User: What is the target, and what is its site like?

Target sequence: MMRAFLGFQIPSHIGAQLVLQSHKLTVARKQPPENYHLTLVFLGEQPYDLLEELDLALQGFRAPAPWVQLAGLGLFGGTKPHNLHARVVPDPTLTHLHQRLEALARSFGVDFPRRKFTPHVTLAYLRPADFDLAELHDALARGMSFASEPFMPDTLSLFRVHQGKQGNRYEVVADYSLSNL

Starting binder: MTVEEKFLIMKEQFDKLLKHSGSLKKDFEKLMKENGVTEKSSPEEQLEVMEDFHFLFPDDIDEWLLVIDDLEQ

This is the structural model for those sequences.
């Protein structure tokens, strides 16, 4: 069993822009820059032989590389915020890539909840039940004008998740080239 | 906010998550068992396991919170 997801690594120059935004945050549990990523499909805990078959299929997978731009900050968790993140500008190529990867993973028996694709780059996890809404609203307001340079991630990665009580670690275990078709 | 109040707030969120995800429920029950904590344990003991779960499974929680948000819209 391996805990895994498909996604993009964040280029170092974009990561540096996120570090500057993160420095303005007063929240605990900030992601270290080496953890920044854009998840396309979260696979969860999967059998190793399933992931080997998915890896083989991804070696032949062909798709256009999308443009990605980060703009603004957002929260997940409604009235009990859990995740503070950089938002992603909507892009049809990115959405289509997500849909194709999700469909591919489903064909190997991976089960996903049906939900809207909400691409993001997590900056911090928020402690449950410890809310400071004024602090979070200040962070969102300061981040409203944030925009990264656009970038074109031409490499899809399979990540392994290493769980830990002091934070997760993400290891790239395979890469797959996207194309400028 | 007291521990009991924090526990009740966290439990409300967890009940929603675990209702919608059998896999999260199994993972949470395993973590409870590993820590020797049950639903009869004190609020302090249960809250500590819930907080550990949030940091061990943040990606799964994000995925299911997005599902719940879609359903409630």

Reply: The target is an RNA 2',3'-cyclic phosphodiesterase from Alphaproteobacteria. Its site combines strands bearing aromatic residues, including Phe42, Phe76 and Tyr125, with loops rich in arginine and lysine. The 73-residue minibinder meets it mainly through helix 3. All structures and binding effects here are inferred by computation rather than measured.

User: Give me a call on tyrosine in place of the binder's Phe55 plus aspartate in place of Glu63: keep, cut, or indifferent?

Reply: Cut; predicted binding worsens. On helix 3, the ring at 55 trades target Arg127 for Tyr125, while the shorter acid keeps its salt bridge to target Arg115 but leaves Phe42. Neither mutation can be blamed alone.

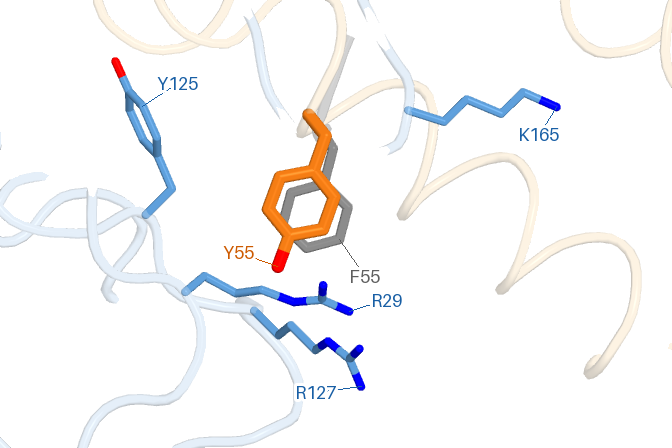
Tyrosine in place of Phe55 near target Arg29, Tyr125 and Arg127, with the old side chain gray, the new orange and target residues blue. Each close-up shows one of several predicted models, with close polar atoms joined by dashes; the text follows the consensus of the predictions, so the two can differ.

User: If you tried phenylalanine in place of Glu51, what would you anticipate?

Reply: Essentially no predicted change. This helix 3 glutamate has no steady partner, whereas the ring rests against target Arg127, Pro128 and Asp130. The added contact brings no evident benefit, so the starting design stays.

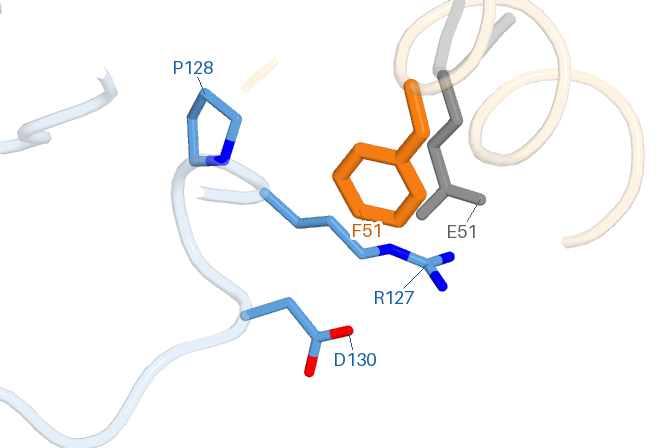
Phenylalanine in place of Glu51, beside target Arg127, Pro128 and Asp130.

User: Categorise lysine in place of Pro58 with alanine in place of Leu65: affinity-enhancing, reducing, or neutral?

Reply: Affinity-reducing, as modelled, so both are dropped. Lysine keeps target Tyr125 and adds Asn168. Further along helix 3, alanine scarcely reaches target His82, which leucine packs against, and binder Ile61 loses that histidine too.

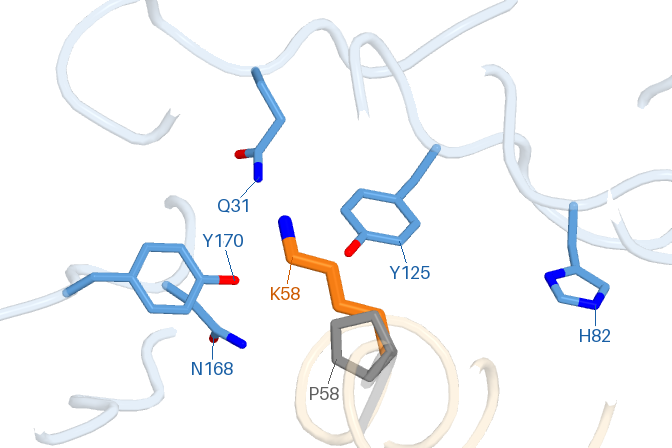
Lysine in place of Pro58, near target Tyr125, Asn168 and Tyr170.

User: Could alanine in place of Leu65, alone, change the binder's grip?

Reply: Yes, the predicted grip loosens, and leucine stays. Contact with target His82 again nearly vanishes, suggesting that leucine's bulk usefully covers the ring. This mutation could explain the previous decline without any harm from lysine.

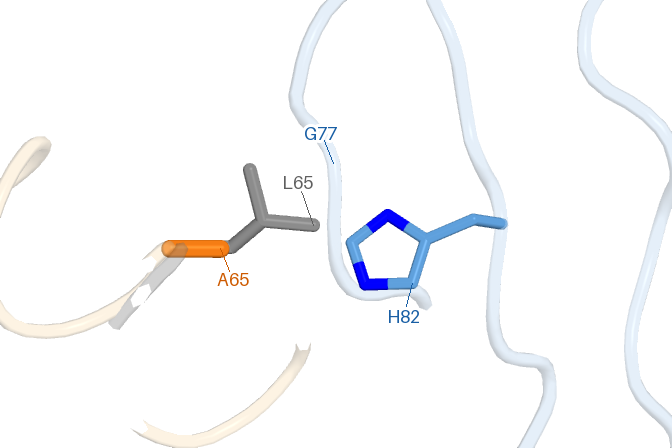
Alanine in place of Leu65, with target Gly77 and His82.

User: Thinking about valine in place of Leu66. Worth it?

Reply: Probably not; binding is predicted to fall. Leucine extends from helix 3 to target Phe76, Arg115 and Thr118, but the shorter valine reaches only Phe76. Binder Asp70 also loses its hydrogen bond to the target's Lys116 backbone, and gains elsewhere apparently don't compensate.

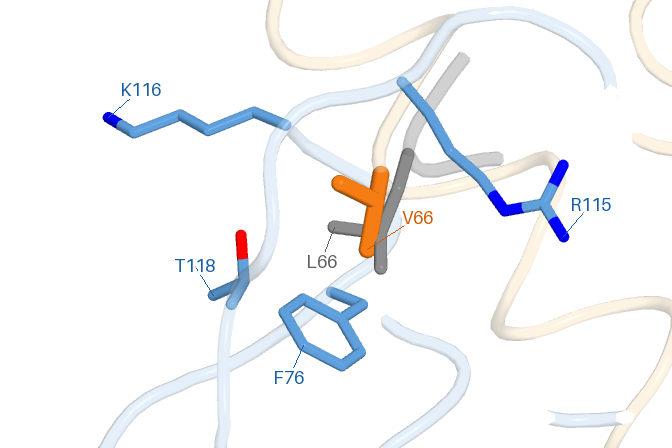
Valine in place of Leu66, with target Phe76, Arg115 and Thr118.

User: What would you expect from glutamate in place of Asp60 and tyrosine in place of Asp70?

Reply: Expect roughly unchanged binding, so neither carries forward. Either acid at 60 pairs with target Arg3 and touches Phe42. Near the end of helix 3, tyrosine exchanges the hydrogen bond with the target's Lys116 backbone for one with Arg114.

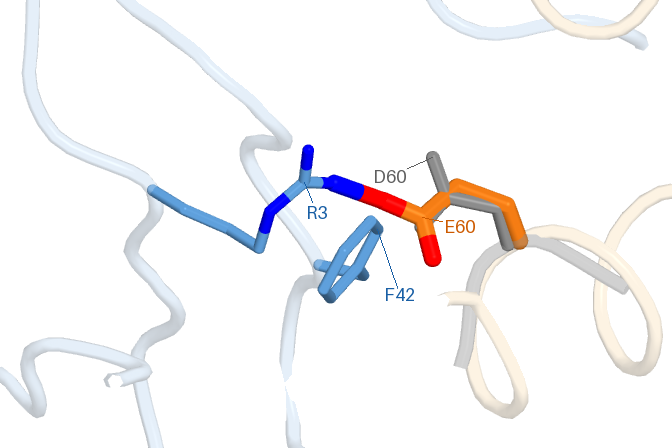
Glutamate in place of Asp60, beside target Arg3 and Phe42.

User: Your call on serine in place of Pro58: keep, cut, or indifferent?

Reply: Keep; predicted binding improves, making this mutant the best design so far. Serine still lies against target Tyr125 and adds a hydrogen bond to Asn168, while binder Glu51 gains a salt bridge to target Arg127. The new bonds may be responsible, or removing proline may let helix 3 settle differently.

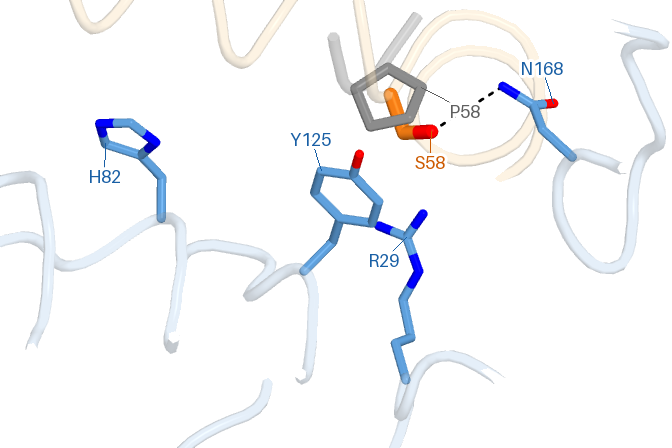
Serine in place of Pro58, near target Tyr125 and Asn168.

User: On that design, what do you anticipate from alanine in place of Ser58 with aspartate in place of Glu63?

Reply: A predicted decline, so Ser58 and Glu63 stay. Alanine has no hydroxyl and loses the bond to target Asn168, while aspartate retains target Phe42 and Arg115. The missing bond is a plausible cause, but both mutants containing Asp63 fare worse, so it may contribute.

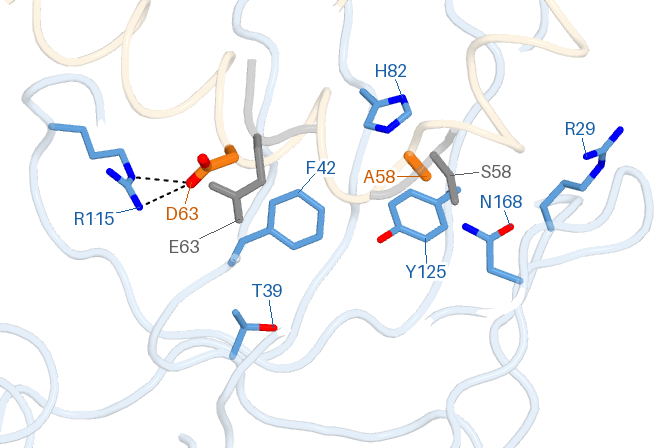
Alanine in place of Ser58 and aspartate in place of Glu63, with target Phe42, Arg115, Tyr125 and Asn168.

User: How would you categorise phenylalanine in place of Leu66?

Reply: Affinity-reducing, by prediction. The ring keeps target Phe76 and Arg115 but swaps His82 for His120, and binder Asp70 slips off target Arg115. Leucine stays, perhaps because a broad, rigid ring fits this space less well.

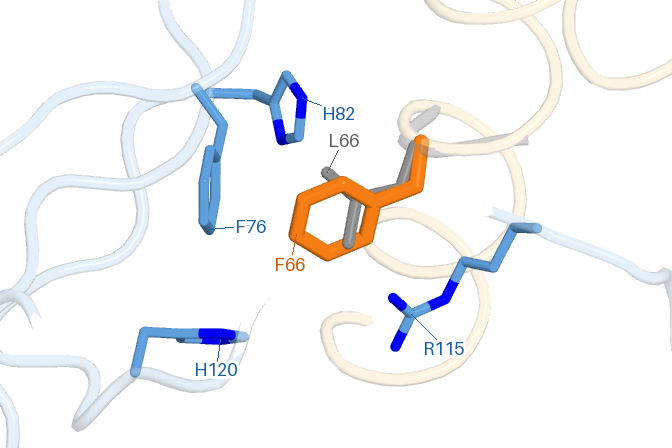
Phenylalanine in place of Leu66, among target Phe76, His82, Arg115 and His120.

User: Could phenylalanine in place of Leu56 alter the grip?

Reply: Yes, the modelled grip loosens, so it is discarded. Both residues, on helix 3, lie along the target loop from Gln163 to Lys165 and hydrogen-bond to Gln163 through their backbone. The contacts don't explain the decline.

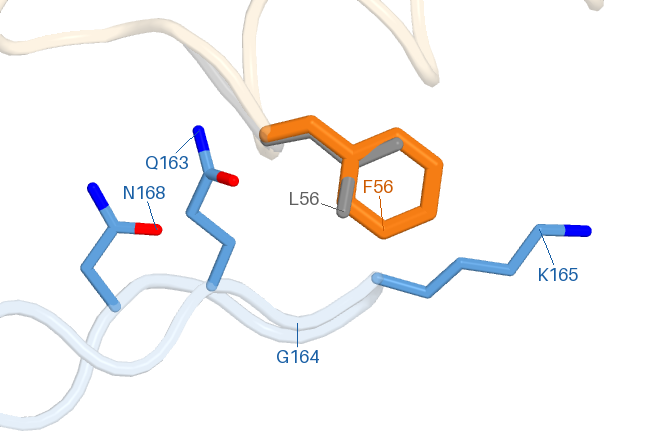
Phenylalanine in place of Leu56, beside target Gln163, Gly164 and Lys165.

User: Thinking about tryptophan in place of Phe55. Worth it?

Reply: Not for binding; no change is expected. In the best design so far, Phe55 touches target Arg29, Lys165, Gln166 and Gly167. Tryptophan keeps only Arg29 and Lys165, suggesting the other contacts matter little.

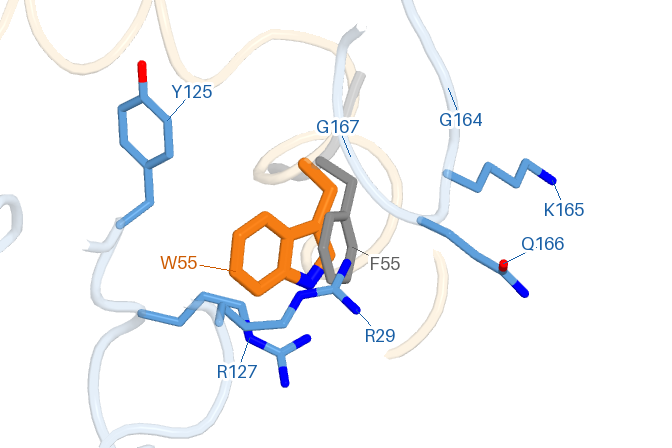
Tryptophan in place of Phe55, near target Arg29, Lys165, Gln166 and Gly167.

User: What would you expect from valine in place of Phe57 and proline in place of Val67?

Reply: Expect much weaker binding; both are rejected. Beforehand, Phe57 rests on target Arg3, and Val67 on target Pro113 and Arg115. The mutant cannot be placed reliably, so its contacts are unknown. Proline may disrupt helix 3, and losing an aromatic ring beside arginine may also hurt.

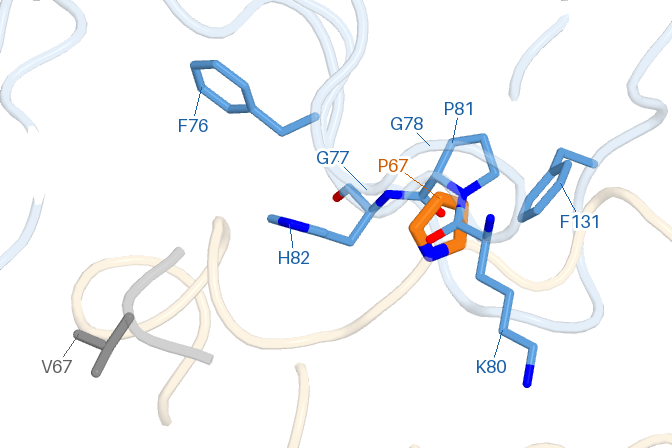
Proline in place of Val67, overlaid on the earlier design's pose, with target Phe76, Lys80 and His82.

User: Keep, cut, or indifferent on valine in place of Leu66, now with Ser58 present?

Reply: Cut; predicted binding worsens sharply. Valine again holds only target Phe76, giving up His82 and Arg115, and binder Asp70 loses target Arg115 and Lys116. Its short reach and poorer helix-forming tendency could both matter.

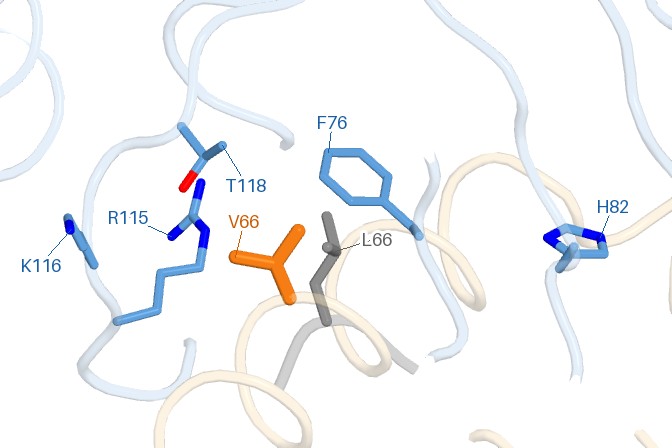
Valine in place of Leu66, with target Phe76, His82, Arg115 and Lys116.

User: If you tried leucine in place of Ile9 and glutamate in place of Val67, what would you anticipate?

Reply: Essentially no change in computed binding, so neither is adopted. On helix 1, position 9 shifts from target Pro128 to Ala129. Glutamate keeps target Pro113 but trades Arg115 for Arg114, hydrogen-bonding to its backbone.

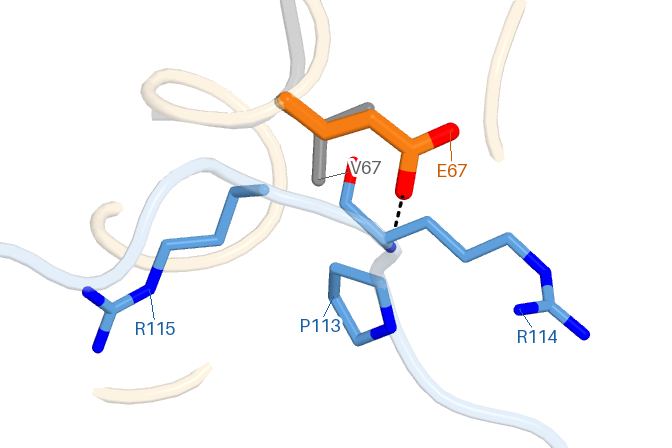
Glutamate in place of Val67, beside target Pro113, Arg114 and Arg115.

User: Categorise tyrosine in place of Leu66.

Reply: Affinity-reducing in the prediction, so leucine remains. Tyrosine keeps target Phe76 and Arg115 and adds hydrogen bonds to Thr118 and the Lys116 backbone. Like phenylalanine, though, it loses target His82, suggesting that fit matters more here than extra polar bonds.

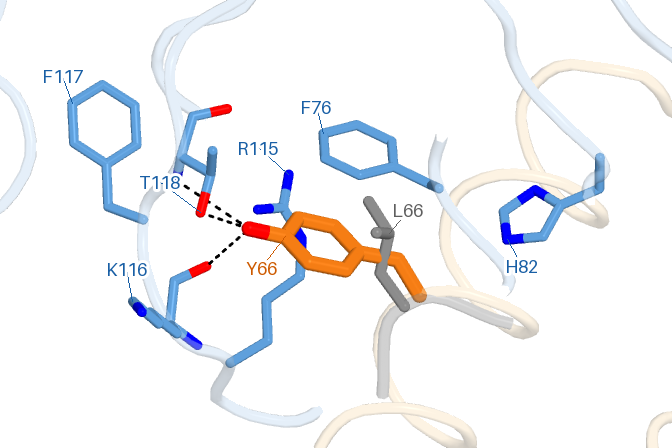
Tyrosine in place of Leu66, among target Phe76, His82, Arg115, Lys116 and Thr118.

User: Could glutamate in place of Asp52, with alanine in place of Phe55, change the grip?

Reply: Yes, the predicted grip tightens, and this becomes the best design so far. The longer helix 3 acid preserves the salt bridge to target Lys165, while alanine only grazes Arg29 and the loop where the ring sat. Binder Asp27 now pairs with target Arg3, and binder Glu63 and Trp64 reach target Phe112. Removing the ring may let the binder reseat, but neither mutation is tested alone.

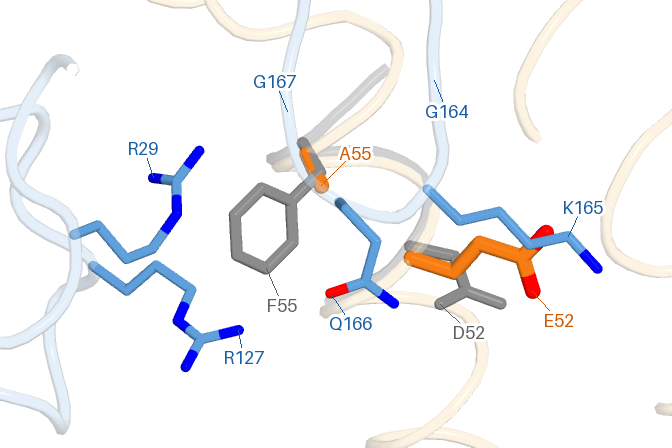
Glutamate in place of Asp52 and alanine in place of Phe55, near target Arg29, Gly164 and Lys165.

User: Thinking about proline in place of Ser58 plus histidine in place of Asp62. Worth it?

Reply: Not for binding; it is expected to stay about level. Proline touches target Asn168 without the hydrogen bond. Histidine, a helical turn along, keeps the bond to target Asn83, trades His82 for His120 and adds packing against Phe76. A gain there might offset losing serine, though that is unproven.

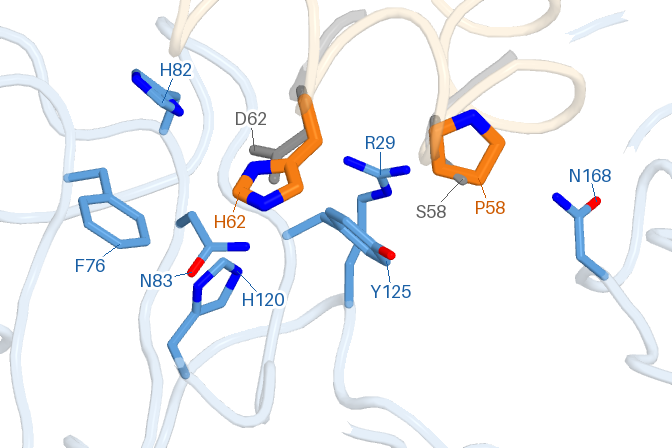
Proline in place of Ser58 and histidine in place of Asp62, with target His82, Asn83, His120 and Asn168.

User: Which design comes out best overall?

Reply: The one carrying Glu52, Ala55 and Ser58. It is predicted to bind far better than the start, with a confidently modelled interface.

Final binder: MTVEEKFLIMKEQFDKLLKHSGSLKKDFEKLMKENGVTEKSSPEEQLEVMEEFHALFSDDIDEWLLVIDDLEQ

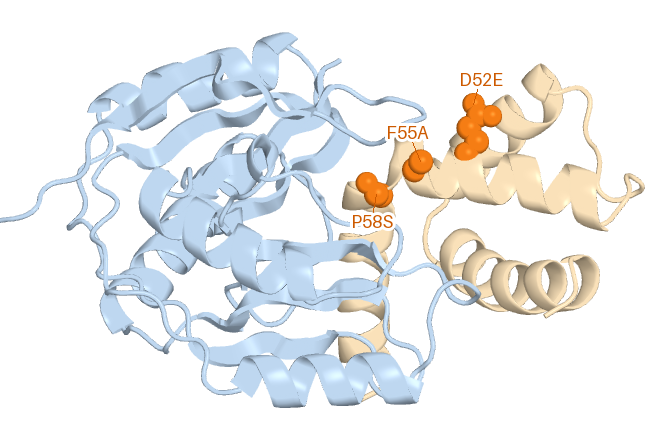
The final complex, with the target pale blue, the binder pale orange and the mutated side chains as orange spheres.

User: What does this target want from a binder?

Reply: The predictions favor an acidic helix with well-fitted hydrophobic side chains. Binder Glu52, Asp60 and Glu63 pair with target Lys165, Arg3 and Arg115 respectively, while binder Asp59 and Asp62 supply hydrogen bonds. Single mutations support leucine at 56 against the target's Gln163 loop, at 65 against His82 and at 66 between Phe76, His82 and Arg115, plus serine at 58 bonding to Asn168. Position 55 can be small, at least alongside Glu52.

They disfavor shrinking Leu65, placing valine or an aromatic ring at 66, and phenylalanine at 56. Aspartate at 63, valine at 57 and proline at 67 also look best avoided, though that evidence comes only from paired mutations.